Replacements in a minibinder against an actinomycete SCP orthologue domain protein

The surface covered by the binder was made mostly of strands and loops, with a helix at one side. It mixed exposed backbone and small nonpolar side chains with several arginines and glutamates. The target was a bacterial SCP orthologue domain-containing protein from Actinomycetes, and the binder had 67 residues.

Target sequence: MRRAPDGATVRAAVEEVAPWLDDDEVDAPGRSALAAAVRATAAVLAAELPGRAVEVRVPPFAAVQCIEGPRHTRGTPPNVVETDARTWLELATGRRSWQSAVSAGLVRASGTRAGEVASGLPVVRPGTRDWGHGGPGTYTRTAPPGSVRADRPEP

Starting binder sequence: MKYLIRIFPIYDLEDDEERLELGVDEEKEEDGNIITKILYTKTVKITDENIIKAIEEFLEFVKKLLQ

Modelled complex:
Amino acid sequence: MRRAPDGATVRAAVEEVAPWLDDDEVDAPGRSALAAAVRATAAVLAAELPGRAVEVRVPPFAAVQCIEGPRHTRGTPPNVVETDARTWLELATGRRSWQSAVSAGLVRASGTRAGEVASGLPVVRPGTRDWGHGGPGTYTRTAPPGSVRADRPEP
Amino acid sequence: MKYLIRIFPIYDLEDDEERLELGVDEEKEEDGNIITKILYTKTVKITDENIIKAIEEFLEFVKKLLQ
């Protein structure tokens, strides 16, 4: 997907999930609303920073490629940024800074160019709404979806 | 040393299709941050007839890693 959705589409998808982003006691949106918001905002990032040097993953909803440069090849470490949906939407809408998300352990970043994604955030302009007082709520640090943690076995 | 062993579906927006990611990350903490190094990564389309073979190869890597 190389073309961004129009701004009205992105705005509508974000507005559907915004009550939840602004108050963690609001029930999480349904899967369809989350998918629409994540995909629309990820598509904007990919259009604004086109390329295949870095992959952004928001499982299960979206993977996009972005940022110019050599592509990773099979068998080499890729440049990857992965978040859950809430973290991605907070970054995409300007509710959370990149540095705050990294410091809180909310972003899985691997590869020397992964941090360049920050230059494309936020992807939604915040200037038409009053987000300065309503910063995002609380977060929980968990393993990424579809993963388990293991220690190396002892002999 | 901690490993994160991963199997998850994800929708690829560029190719407009679902894929399965198979991966192992090594995690360590440096200066309050989690630093991730990818040790294994393989992508396979959900509809790929070779998906079972891909999963079997992944499990062999995991078995050797955890021995």

All structures and changes in binding described here were computed, not measured. Each trial was made on the working design, the best one up to that point. Residues belong to the binder unless introduced as the target's.

1. F8→Y added a hydroxyl to a first-strand ring that lay against target P59. Against the starting design, predicted binding was stronger. Y8 kept that contact and hydrogen-bonded to target E82, which likely explained the gain. The replacement was carried forward.

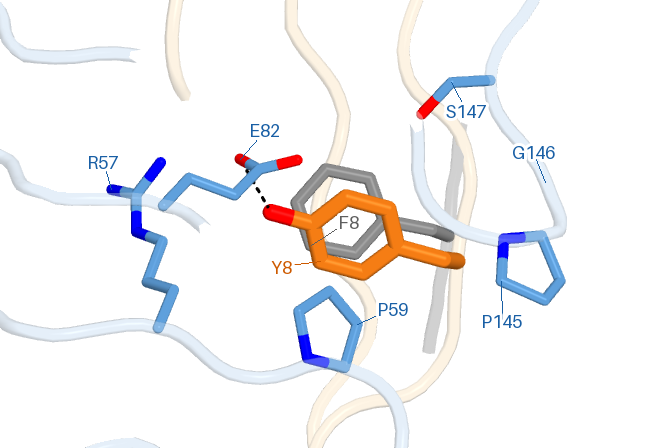
F8→Y near target P59 and E82, with the old side chain in gray, the new one in orange and target residues in blue. Only one of the repeated predictions is pictured each time, with dashes for its possible hydrogen bonds; the discussion ignores those that don't recur across predictions.

2. R6→D reversed a first-strand charge that sat near the similarly charged target R57. The prediction flagged it as looser than the working design. D6 formed a salt bridge with target R108 and a hydrogen bond with target S147, but repulsion from nearby target E82 may have outweighed both. R6 stayed.

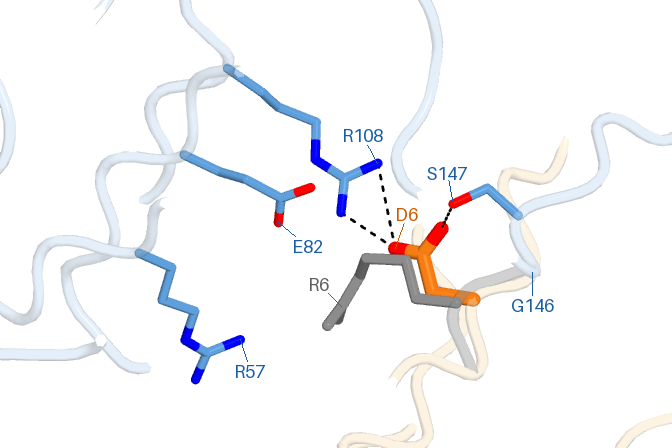
R6→D with target R57, E82, R108 and S147.

3. L13→M changed a loop residue nestled among target R39, A43, A62 and V64. Carrying it, the binder was predicted to bind like the working design. Methionine, also nonpolar, made the same contacts and kept the backbone hydrogen bond to target A63. It was not adopted in this trial.

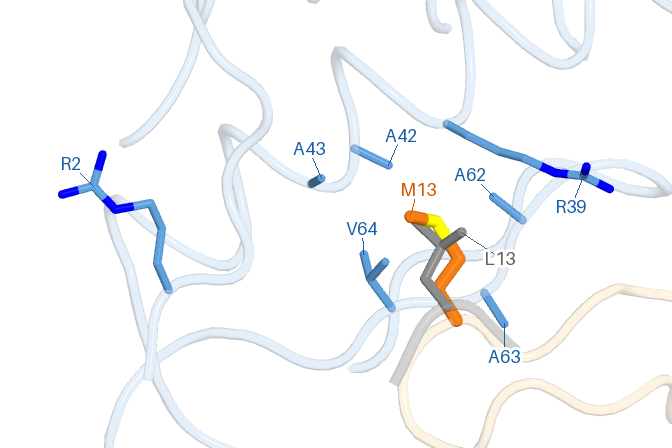
L13→M with target R39, A43, A62 and V64.

4. L4→K, Y11→P, D12→I and L13→D altered the first strand and the following loop. L4 had touched target R108, S147 and R149, D12 lay near target E55, and Y11 and L13 both bonded to the backbone of target A63. Versus the working design, predicted binding was far weaker, and the set was dropped. No reliable bound arrangement emerged. Proline lacks a backbone NH and aspartate suits a nonpolar patch poorly, but neither effect was isolated.

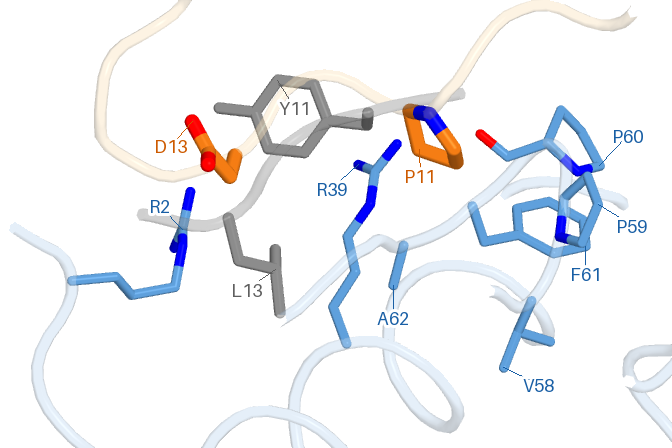
L13→D and Y11→P, overlaid on the earlier design's pose, with target R39, P60 and A62.

5. Y11→F removed the hydroxyl from a first-strand ring resting on target R39. The computed binding was indistinguishable from the working design's. F11 preserved that contact and the backbone bonds to target P60 and A63, suggesting the hydroxyl contributed little. Y11 stayed.

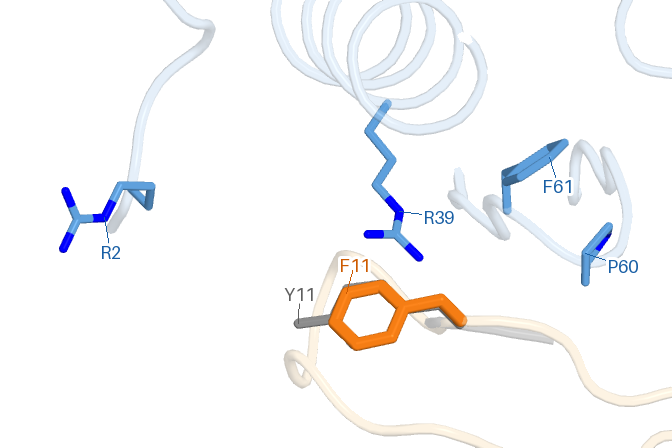
Y11→F with target R39, P60 and F61.

6. E26→D shortened a second-strand residue that had no lasting contact with the target. With it, the binder was expected to bind about as well as the working design. D26 gained a salt bridge to target R152, and K2 one to target D151, but these pairs apparently brought little net benefit. E26 stayed.

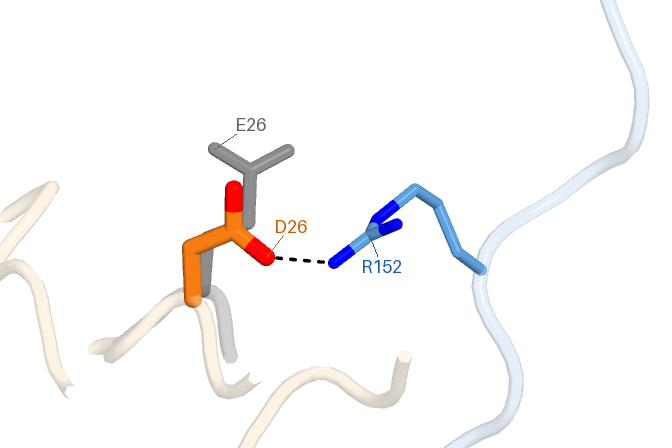
E26→D with target R152.

7. L13→Q put a polar amide in the loop where leucine met target R39, A43, A62 and V64. Compared with the working design, modelled binding was weaker. Q13 hydrogen-bonded to the backbone of target R39 but lost target A43. Since methionine had been tolerated, this patch probably preferred a nonpolar side chain. Glutamine was discarded.

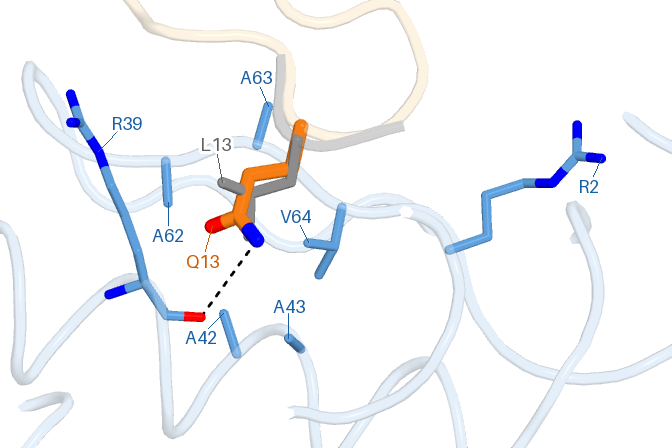
L13→Q with target R39, A43, A62 and V64.

8. I34→P changed a third-strand residue with no consistent target contact. It registered as tighter than the working design in the prediction. P34 settled against target S103 and R141, while M1 gained a backbone bond to target R152 and L4 reached target A143. Proline's rigid ring may have favored a local shape that fitted the target. It joined the working design.

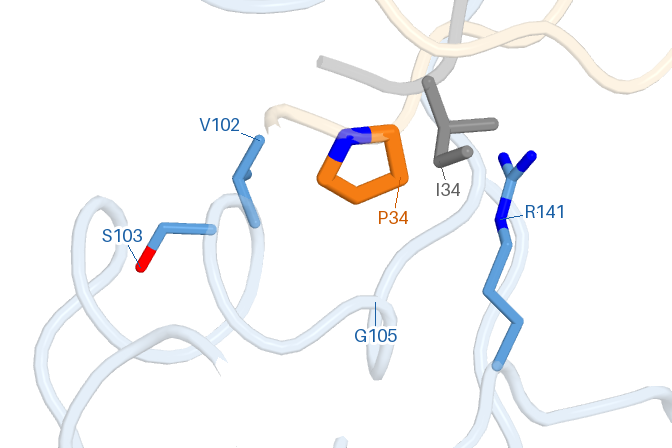
I34→P with target V102, S103 and R141.

9. Y11→F, D12→I, E14→S and E27→N came together. Y11 had rested on target R39 and D12 lay near target E55. E14 in the loop formed a salt bridge with target R52, as did E27 in the second strand with target R108 and R149. Carrying all four, the binder was predicted to bind far worse than the working design. F11 kept its contacts, I12 grazed target A63, S14 had no steady partner and N27 only hydrogen-bonded to target R108. The lost salt bridges were a plausible cause, though not separately tested. None was kept.

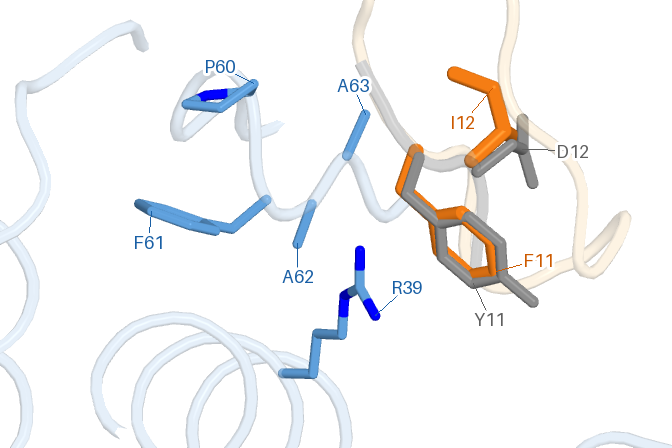
Y11→F and D12→I with target R39, P60 and A63.

10. M1→L, L4→H and Y8→E in the first strand accompanied T36→E in the third. M1 had bonded to target R152, L4 touched target R108, A143, S147 and R149, Y8 met target P59, E82 and P144, and T36 contacted target R108, S110 and R141. Against the working design, computed binding was far weaker, and the set was dropped. The binder shifted, L1 and H4 disengaged, and backbone bonds to target V148 and A150 disappeared. E36 paired with target R108, but E8 faced target E82, where repulsion may have added to the loss.

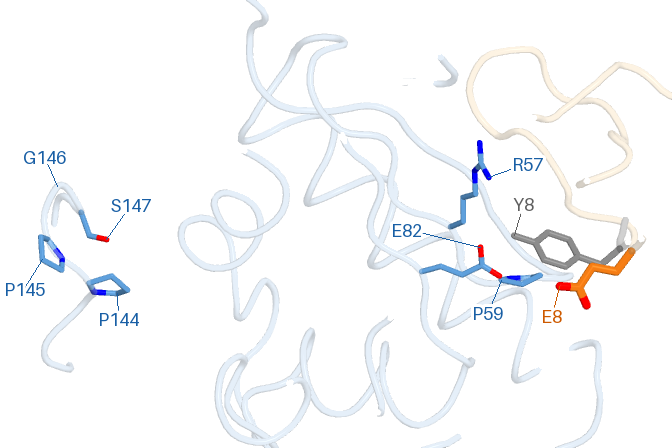
Y8→E with target P59, E82 and P144.

11. I10→V, Y11→F, E14→S and L66→F spanned the first strand, loop and helix. I10 had covered target R57, P59, A62 and A63, Y11 touched target R39, E14 paired with target R52, and L66 brushed target A150 and R152. The prediction flagged this set as much looser than the working design. V10 lost target R57 and F11 lost target R39, while S14 found target Q65 and F66 met target A150 and P153. Thinner first-strand packing may have contributed, but no single replacement could be blamed. None was kept.

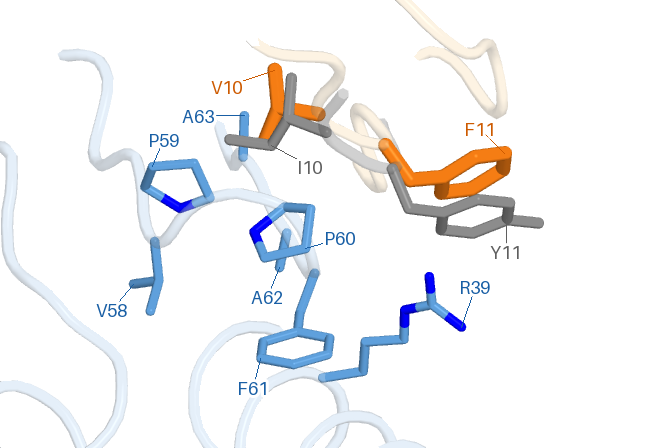
I10→V and Y11→F with target R39, P59, A62 and A63.

12. Y8→G removed the first-strand side chain touching target P59, E82 and P144. With glycine, the binder was expected to bind worse than the working design. G8 held no stable contact, consistent with both the ring and its hydroxyl being useful. Y8 stayed.

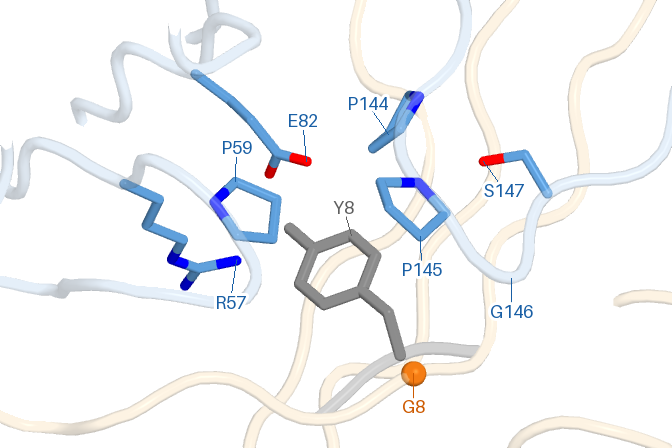
Y8→G with target P59, E82 and P144.

13. Y3→K, I10→F, Y11→E and P34→F changed the first and third strands. Y3 had leaned on target R152, I10 on the patch around target P59, Y11 on target R39, and P34 on target S103 and R141. Versus the working design, predicted binding was far weaker, and the set was dropped. The binder could not be placed with confidence, so contacts offered no explanation.

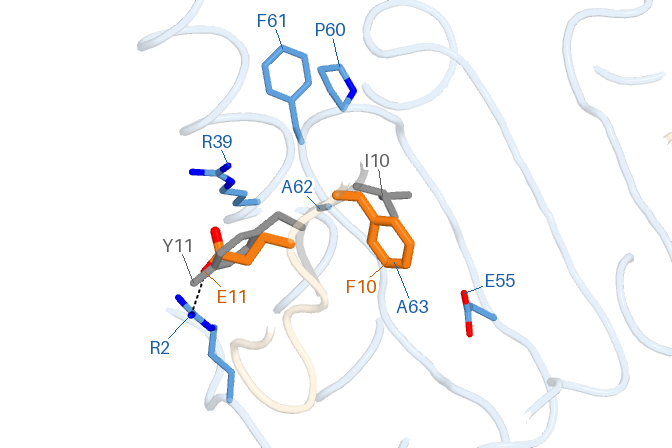
I10→F and Y11→E, overlaid on the earlier design's pose, with target R39, P60 and A63.

14. L13→M and E14→N in the loop accompanied I38→L and T43→K in the third strand. L13 had touched target R39, A62 and V64, E14 paired with target R52, I38 lay on target P78, V80 and S110, and T43 skimmed target R57. The combination registered as tighter than the working design in the prediction. M13 added target A43, N14 traded the salt bridge for a hydrogen bond to the backbone of target Q65, and L38 stayed on target P78 and V80. K43 formed a salt bridge with target E55, a plausible benefit that was not isolated. All four were carried forward.

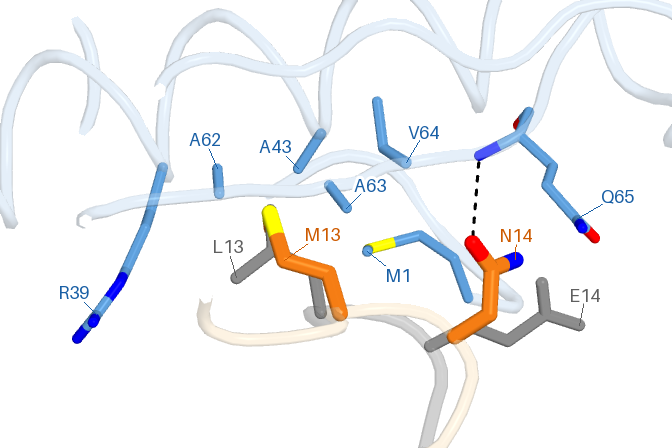
L13→M and E14→N with target R39, A43, V64 and Q65.

15. L4→I, N14→R, E29→T and N33→Q involved all three strands and the loop. L4 had touched target R108, A143, S147 and R149, N14 bonded to target Q65, and E29 bonded to target Y139, which N33 only brushed. Carrying these, the binder was predicted to bind far worse than the working design. I4 hardly reached target R108, R14 lay near the positive target R52 and R71, and T29 and Q33 had no steady partners. M1, Y3 and I5 lost their backbone bonds to the target. Both unpairing and repulsion may have mattered. None was kept.

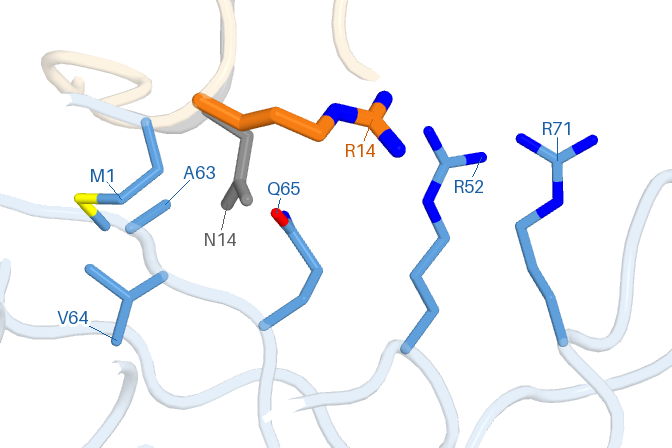
N14→R with target R52, Q65 and R71.

16. E21→V replaced a second-strand acid that formed a salt bridge with target R57. Against the working design, modelled binding was far weaker. V21 scarcely met that arginine, and L4 lost target R108 and A143. The charge pair had probably helped hold the sheet in position. E21 stayed.

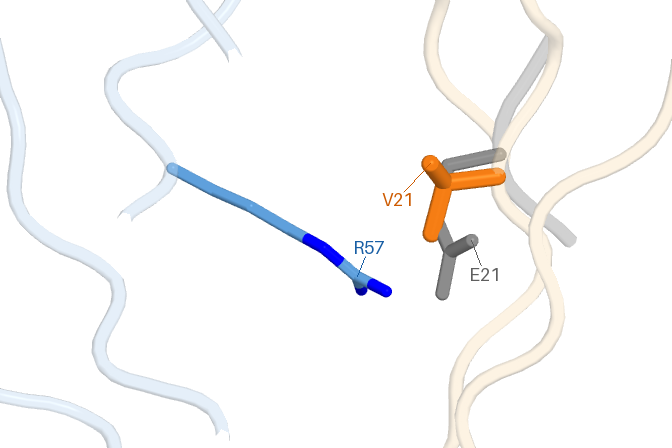
E21→V with target R57.

17. L4→I alone altered the first-strand leucine lying among target R108, A143, S147 and R149. The prediction flagged it as much looser than the working design. I4 retained only target R108, and the backbone bonds of M1, Y3 and I5 vanished, as in trial 15. Branching next to the backbone probably fitted this site poorly, and could by itself have accounted for that earlier loss. L4 stayed.

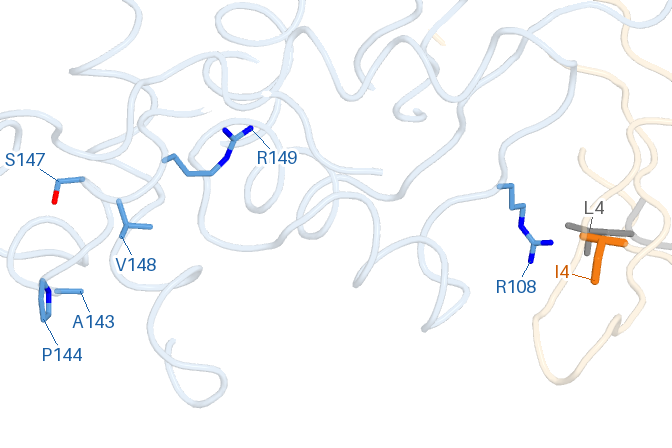
L4→I with target R108, A143, S147 and R149.

The best design came from trial 14 and carried F8→Y, L13→M, E14→N, I34→P, I38→L and T43→K. It was predicted to bind far better than the starting design, with a confidently modelled interface.

Final binder sequence: MKYLIRIYPIYDMNDDEERLELGVDEEKEEDGNPITKLLYTKKVKITDENIIKAIEEFLEFVKKLLQ

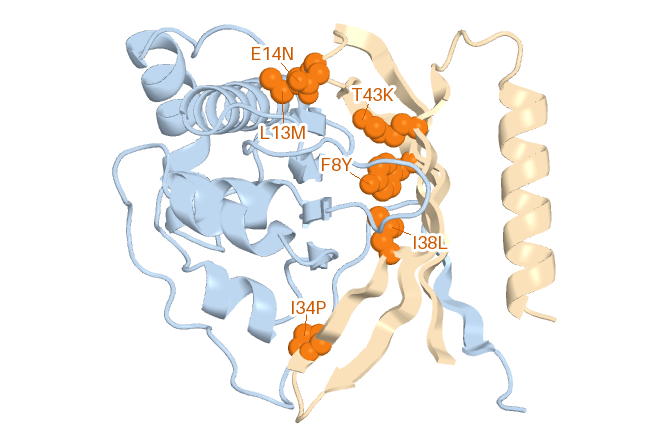
The final complex, with the target in pale blue, the binder in pale orange and side chains that differ from the start as orange spheres.

The predictions favored a binder whose first strand paired with the target's backbone in two places: M1, Y3 and I5 with target R152, A150 and V148, and Y11 with target P60 and A63. Among side chains, they favored leucine at position 4, tyrosine at 8 to reach target E82, nonpolar leucine or methionine at 13, glutamate at 21 opposite target R57, and proline at 34. Either tyrosine or phenylalanine served at 11. Support for I10, N14, E27, L38 and K43 came only from combined replacements and was less certain. The changes to avoid, by these predictions, were isoleucine at 4, aspartate at 6 beside target E82, loss of the ring at 8, a polar residue at 13 and loss of the salt bridge at 21.